Q: An arginine on one strand of the target meets tyrosine, asparagine and aspartate side chains from a nanobody binder. The target is an ArsR family DNA-binding transcriptional regulator from Pseudonocardia, possibly just one domain of it.

Target: MSHPRQVVGWAAWFAVLGDPSRLMLLVLIARDGPISVSDLAAASGLKATTVSHSLRLLRVHDMVRTARDGHTVLYRSAPHPVTDLLDRVLTPAGPAHEDAAPR

Starting nanobody: QVQLVESGGGLVQAGGSLRLSCAASGFTGSLLRVYWYRQAPGKEREWVAAIGSRTGITRYADSVKGRFTISRDNAKNTVYLQMNSLKPEDTAVYYCNVDELGPDLTSNEYWGQGTQVTVSA

Backbone model:
Amino acid sequence: MSHPRQVVGWAAWFAVLGDPSRLMLLVLIARDGPISVSDLAAASGLKATTVSHSLRLLRVHDMVRTARDGHTVLYRSAPHPVTDLLDRVLTPAGPAHEDAAPR
Amino acid sequence: QVQLVESGGGLVQAGGSLRLSCAASGFTGSLLRVYWYRQAPGKEREWVAAIGSRTGITRYADSVKGRFTISRDNAKNTVYLQMNSLKPEDTAVYYCNVDELGPDLTSNEYWGQGTQVTVSA
Repeated sequence: MSHPRQVVGWAAWFAVLGDPSRLMLLVLIARDGPISVSDLAAASGLKATTVSHSLRLLRVHDMVRTARDGHTVLYRSAPHPVTDLLDRVLTPAGPAHEDAAPR
Repeated sequence: QVQLVESGGGLVQAGGSLRLSCAASGFTGSLLRVYWYRQAPGKEREWVAAIGSRTGITRYADSVKGRFTISRDNAKNTVYLQMNSLKPEDTAVYYCNVDELGPDLTSNEYWGQGTQVTVSA
């Protein structure tokens, strides 16, 4: 069960999380998804092009998927050990995703 | 086996209301989210609403905000879509969609058969 292959897989996934921009986007998608690139850019403070490039990497790693609202492409969490972990860690004890002071 | 069964569709006049249900069974892994999608004739399937399985956080497409409400009944393992102030453009087949991370860490996606909603002018 806990074989070297599993450790290598988790290490690769943590490397994806080790980038602050990608981690921020995964967290925002876990809380607020499905969400557009423009809304992610606004929430994260990143340029839309930077958001788009990061999302492409997250899609390659099967951590996010797309959905549509009319002509708008939205991003949502995909079922993945990393996104499941984030979902568990981010689950509030009560209603708690309200916008707060500094991020 | 995994089953998703939608119900509650029908014919309603504009301005009316319907409540859709999605009864879920047979899941053995972690459920991340439950979604409602819809597909009108000649159009691509589009997302309508989502609810987090653990968080309970709800999200809505812009076209339905303020009119539709997604909710969950934990005792019945059922997700609902309350649709108020219905418009002819809401006419579509509505689908329940669930993402599962299986116990073997396999990413699985399940869809119901759909339920027809028709809104007459």

How do they fit together?

A: That arginine is the target's Arg76. The binder's framework lies along the neighboring strand, while its loops, CDR1 to CDR3, reach a target helix bearing Asp84, Asp87 and Arg88. Numbering is sequential along each chain. The structures and binding effects are all model predictions, so experiments might show something different.

Q: With the start as the template, what do Leu32→Trp, Tyr35→Ser and Arg54→Met do? In CDR1, Leu32 touches target Pro79 and Thr83, and Tyr35 touches Pro34 and Arg76. In CDR2, Arg54 pairs with target Asp84 and Asp87.

A: Predicted affinity decreases sharply. No reliable pose emerges, and the blame cannot be divided among the changes.

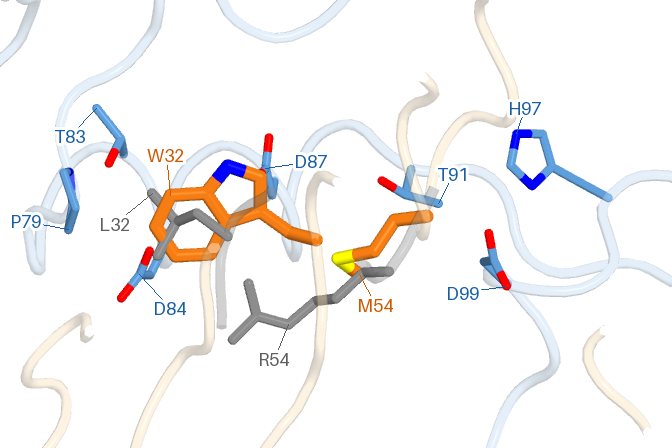
Arg54→Met and Leu32→Trp, with old side chains gray, new ones orange, and target residues including Pro79, Asp84 and Asp87 blue. In every panel, a dashed line is a polar contact in that particular model; the description keeps to bonds found in a majority of the models.

Q: And Ser107→Trp in CDR3? The serine hydrogen-bonds to target Arg65 and the Pro79 backbone.

A: This variant is predicted to bind much more weakly, and its placement is uncertain. The indole may be too bulky here.

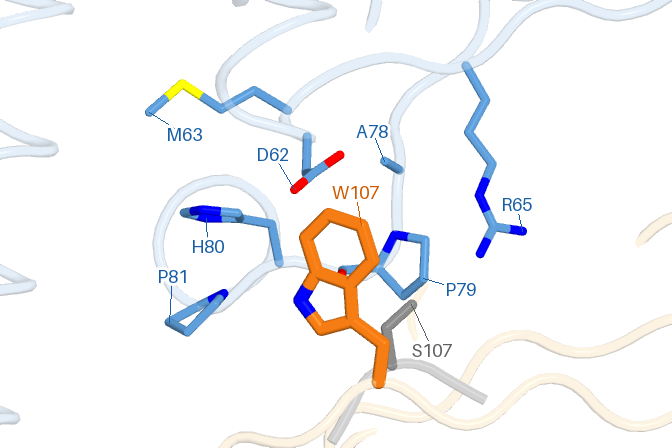
Ser107→Trp beside target Arg65, Pro79 and His80.

Q: What about Gly52→Arg in CDR2, where glycine makes no lasting contact?

A: Predicted affinity increases, and this becomes the template. Arg52 hydrogen-bonds to the target's Ala30 backbone, probably spanning a gap glycine cannot. The binder shifts, and its Arg33 takes over from Arg54 in pairing with target Asp84.

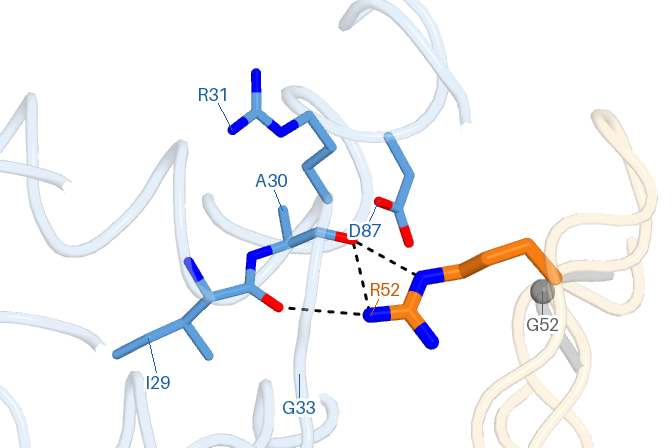
Gly52→Arg with target Ala30, Arg31 and Asp87.

Q: How do Leu32→Ser, Tyr35→Asp and Leu101→Val fare? Both leucines now rest on target Asp84, CDR3's Leu101 also on Arg88, and Tyr35 still holds Pro34 and Arg76.

A: There is a large decrease in predicted affinity. Ser32 and Asp35 only graze the target, and binder Arg33 loses its salt bridges as the pose moves. The shorter side chains probably leave the interface underfilled.

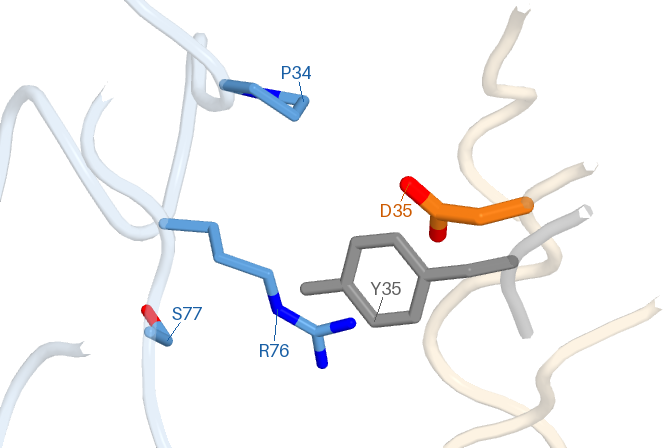
Tyr35→Asp near target Pro34 and Arg76.

Q: CDR3's Leu105 only brushes target Pro81. What follows from Leu105→Gly?

A: The variant is predicted to bind more weakly. The glancing contact remains, but the binder moves and its Arg33 parts from target Asp84. Glycine may loosen the loop.

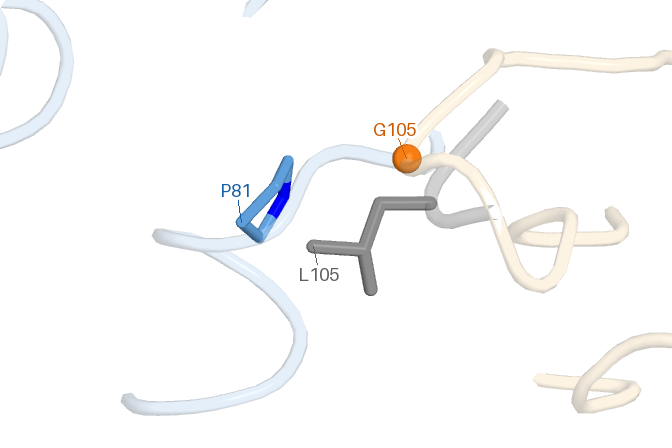
Leu105→Gly near target Pro81, with the old binder laid onto the new pose.

Q: What of Ser30→Gly, Leu101→Gly and Ser107→Arg? On the target, Ser30 hydrogen-bonds to Arg88, Leu101 leans on Asp84 and Arg88, and Ser107 now bonds to Asp84 and the His80 backbone.

A: Predicted affinity is about unchanged, and the template stays. The glycines give up most contact, while Arg107 lies along target Pro79, His80 and Pro81, perhaps compensating.

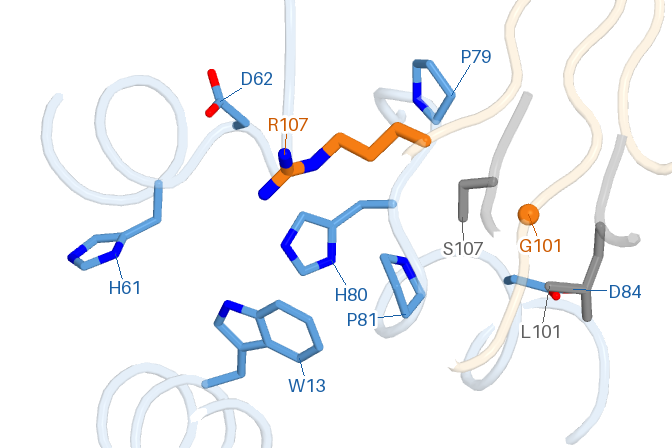
Ser107→Arg and Leu101→Gly with target Pro79, His80, Pro81 and Asp84.

Q: And Glu100→Tyr, where the CDR3 glutamate skims target Asp84?

A: It is predicted to bind about as tightly and is not kept. The tyrosine finds no stable partner, suggesting this position contributes little.

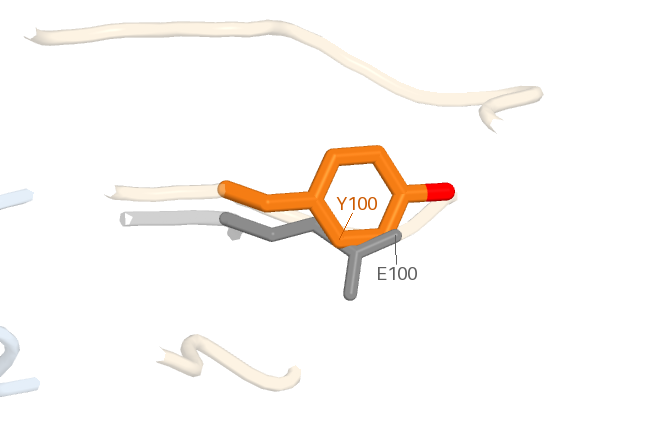
Glu100→Tyr, with no target residue near enough to draw.

Q: What does Ser107→Ile do, given the serine's hydrogen bonds to target His80 and Asp84?

A: Predicted affinity decreases. Isoleucine sits against target Pro79 through Pro81, but that packing apparently fails to repay the lost hydroxyl bonds.

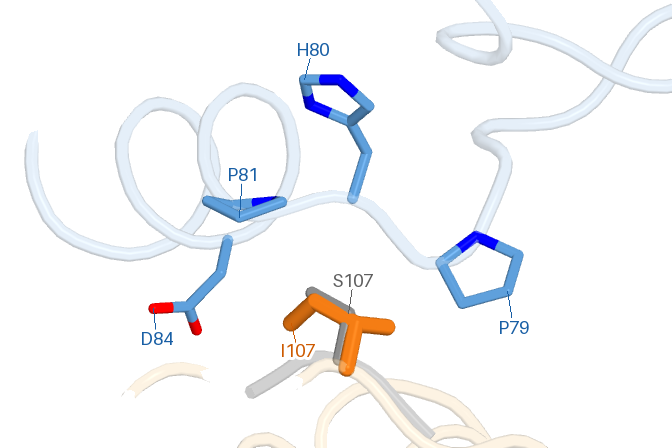
Ser107→Ile beside target Pro79, His80, Pro81 and Asp84.

Q: How about Leu32→Ile with Ser53→Ile and Ile57→Arg in CDR2? Leu32 touches target Asp84, Ser53 has no regular partner, and Ile57 grazes target Arg31.

A: This variant is predicted to bind more tightly and becomes the template. Ile32 spans target Asp84, Asp87 and Arg88, while Arg57 bonds to the target's Arg31 backbone and pairs with Asp32. Either could explain the gain. Ile53 still lacks a partner.

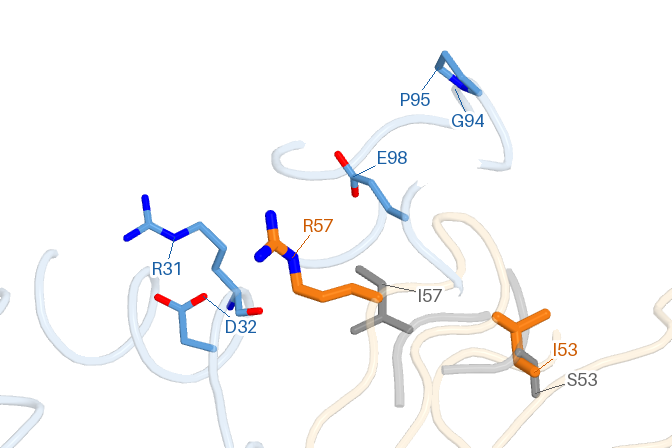
Ile57→Arg and Ser53→Ile with target Arg31 and Asp32.

Q: CDR3's Asp99 forms a salt bridge with target Arg76 and touches Pro79. What happens with Asp99→Leu?

A: Predicted affinity decreases. Leucine keeps the proline contact but cannot balance the arginine's charge, which is the likely cost.

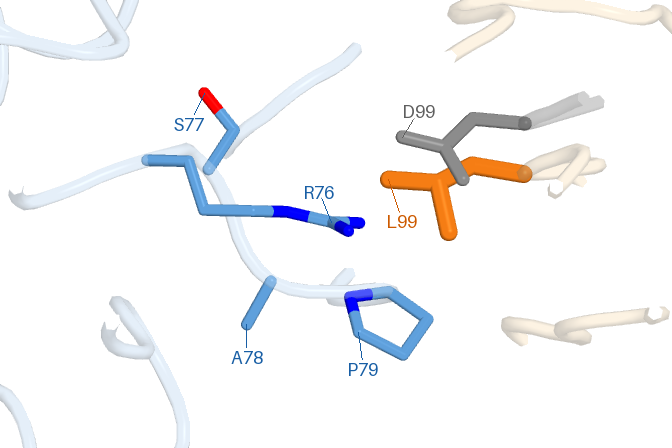
Asp99→Leu near target Arg76 and Pro79.

Q: And Ser30→Pro, Arg33→Asn and Asp99→Arg? Ser30 bonds to target Arg88, CDR1's Arg33 pairs with target Asp84 and Asp87, and Asp99 with Arg76.

A: The combination is predicted to bind far more weakly, with no dependable structure. Removing salt bridges while putting positive charge beside target Arg76 is a plausible cause.

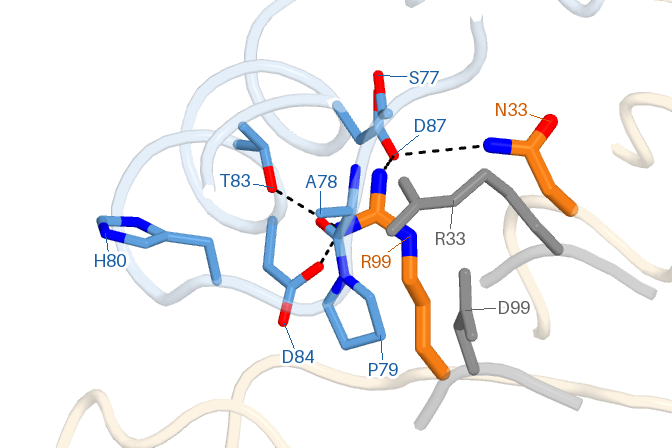
Arg33→Asn and Asp99→Arg with target Pro79, Asp84 and Asp87.

Q: What about Ser107→Gly? The serine nestles against target Pro79 through Pro81, bonding to His80 and Asp84.

A: Predicted affinity decreases. Glycine hardly reaches target Pro79 and His80, so it probably sacrifices both packing and hydrogen bonding.

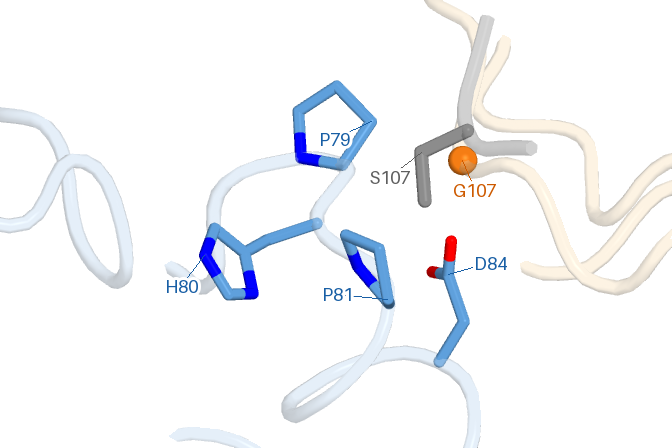
Ser107→Gly beside target Pro79, His80 and Asp84.

Q: How do Ile32→Leu, Arg52→Lys and Leu105→Gly compare? Ile32 lies on the target helix, Arg52 engages target Ala30 and Asp87, and Leu105 skims Pro81 and Leu85.

A: This variant is predicted to bind more weakly. Lys52 preserves the arginine's contacts, but Leu32 loses target Asp87 and Arg88 in a shifted pose. Leu105→Gly, unfavorable alone earlier, may contribute.

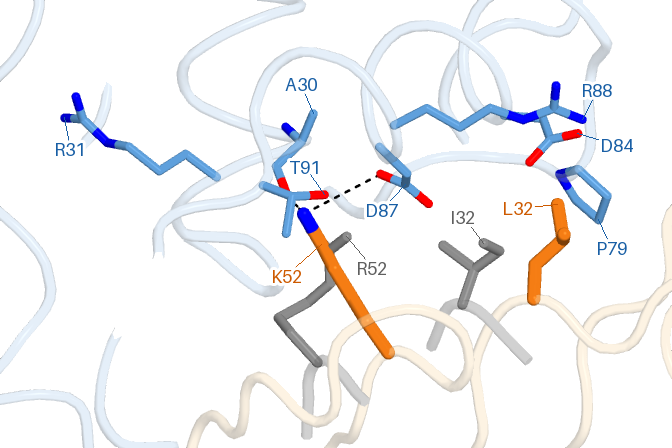
Arg52→Lys and Ile32→Leu with target Ala30, Pro79, Asp84 and Asp87.

Q: Tyr35 packs against target Pro34 and Arg76, hydrogen-bonding to the latter. What does Tyr35→His do?

A: Predicted affinity decreases steeply, and the binder cannot be placed with confidence. Histidine is probably too short to supply both the packing and the bond.

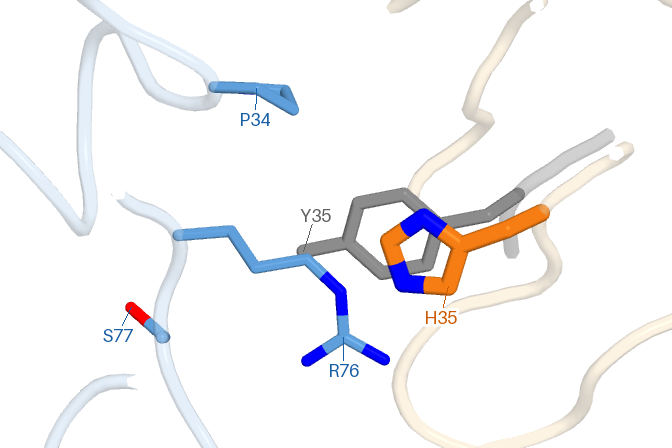
Tyr35→His near target Pro34 and Arg76.

Q: And Ile32→Val, where isoleucine covers target Asp84, Asp87 and Arg88?

A: The variant is predicted to bind much more weakly. The binder repositions, leaving valine off the helix and just brushing target Pro79. Isoleucine's extra carbon seems to provide necessary reach.

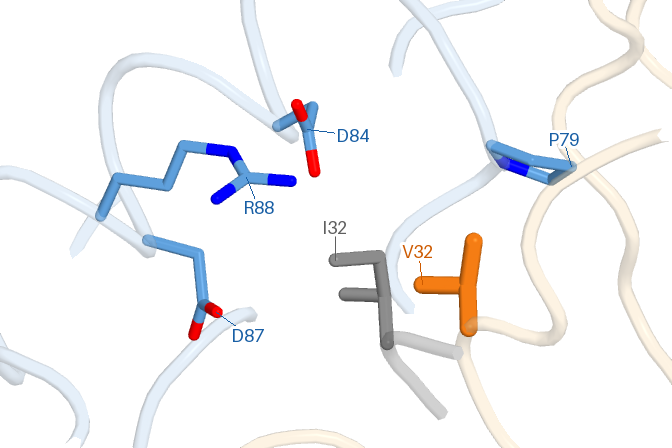
Ile32→Val with target Pro79, Asp84, Asp87 and Arg88.

Q: What of Arg59→Val, Ser107→His and Glu109→Tyr? CDR2's Arg59 bonds to the target backbone at Asp32 and Pro34, Ser107 to His80 and Asp84, and CDR3's Glu109 pairs with target Arg65.

A: Predicted affinity decreases greatly, and no trustworthy pose remains. Lost polar contacts may be responsible, though no single change is isolated.

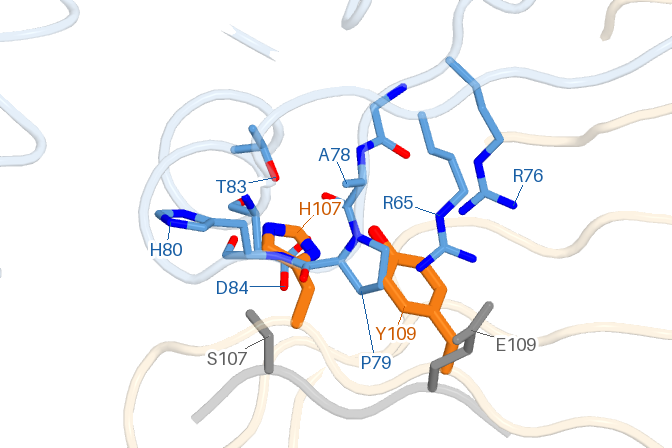
Ser107→His and Glu109→Tyr, laid onto the earlier design's pose, near target Arg65, His80 and Asp84.

Q: In the template, Arg54 rests against target Arg88. What comes of Arg54→His?

A: Predicted affinity increases, making this the template. His54 hydrogen-bonds to the target backbone at Arg88 and Leu90 and touches Pro92, while binder Thr55 settles onto Leu90. Removing a positive charge beside Arg88 may also help.

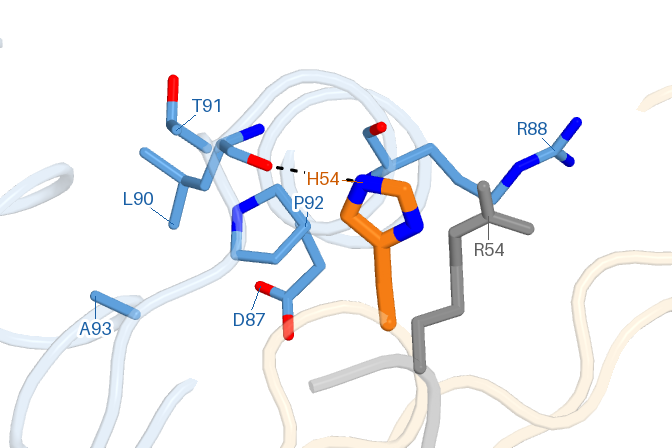
Arg54→His with target Arg88, Leu90 and Pro92.

Q: How about Ser30→Arg, Arg33→Gln and Leu101→Arg? Ser30 now grazes target Arg88, Arg33 bonds to target Ala78, Thr83, Asp84 and Asp87, and Leu101 touches Asp84 and Leu85.

A: The result is predicted to bind far more weakly. Both new arginines pair with target Asp84, but Gln33 makes little contact and binder Ile32 leaves the helix. Nearby charge apparently cannot substitute for Arg33.

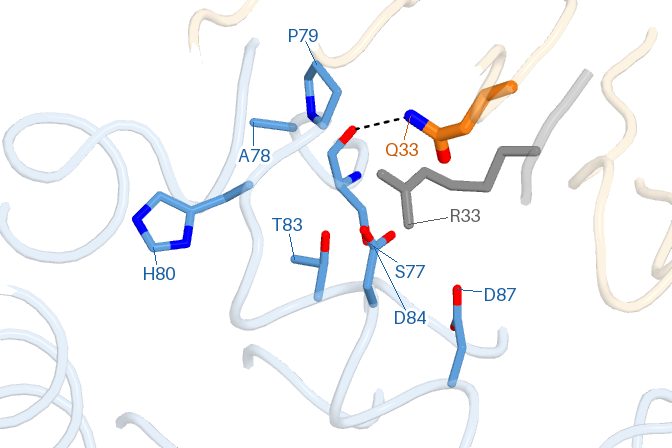
Arg33→Gln near target Ala78, Thr83, Asp84 and Asp87.

Q: And Arg33→Lys, Tyr35→Trp and Arg52→Asn? Arg33 holds that same network, Tyr35 bonds to target Arg76, and Arg52 now bonds to the target backbone at Ile29, Ala30, Arg31 and Gly33.

A: Predicted affinity decreases sharply. Lys33 keeps target Asp87 but loses Asp84, Trp35 packs without the hydrogen bond, and Asn52 loses the backbone bonds. Each loss may contribute.

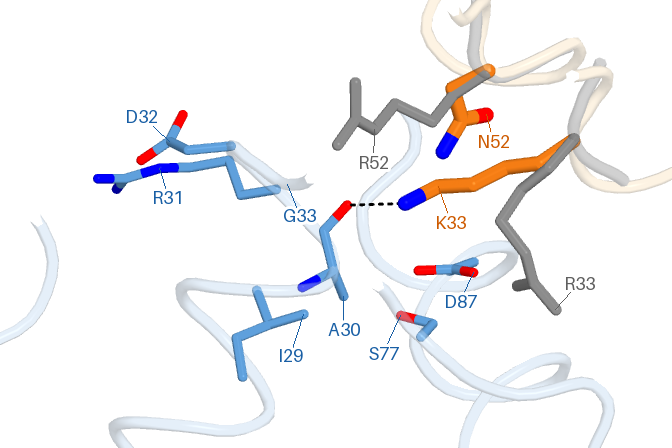
Arg33→Lys and Arg52→Asn with target Ala30, Gly33 and Asp87.

Q: Which design is best overall?

A: The one carrying Leu32→Ile, Gly52→Arg, Ser53→Ile, Arg54→His and Ile57→Arg. It is predicted to bind far more tightly than the start, with a confidently modelled interface.

Its sequence: QVQLVESGGGLVQAGGSLRLSCAASGFTGSLIRVYWYRQAPGKEREWVAAIRIHTGRTRYADSVKGRFTISRDNAKNTVYLQMNSLKPEDTAVYYCNVDELGPDLTSNEYWGQGTQVTVSA

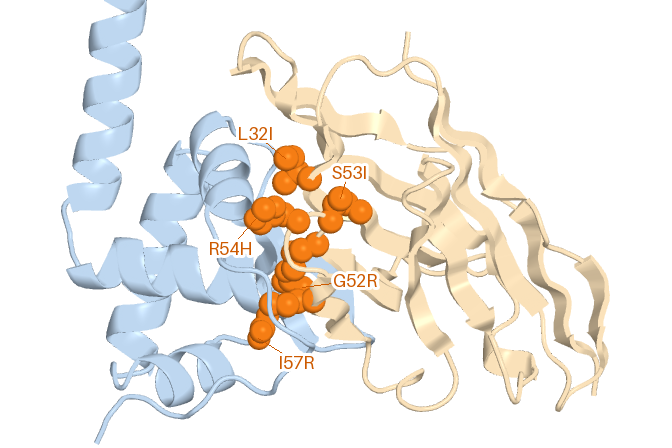
The final complex, with the target pale blue, the binder pale orange and side chains that differ from the start as orange spheres.

Q: What does this target want from a binder?

A: Around target Arg76, the predictions favor binder Tyr35 for its ring and hydroxyl and Asp99 for its negative charge. Against the target helix they favor the reach of Ile32, with Ser107 hydrogen-bonding nearby. Arg33 appears to suit the helix's aspartates, though it is only ever changed in combination.

In CDR2 they favor side chains that bond to exposed target backbone: Arg52, His54 and, less certainly, Arg57 and Arg59. The framework's Tyr37, Glu44 and Trp47 contact the target's strands, but no variant tests them.

The predictions disfavor shortening binder position 32, replacing Tyr35, removing the acid at 99, or putting glycine at 105. They also disfavor tryptophan, isoleucine or glycine at 107, although arginine is tolerated there in one combination.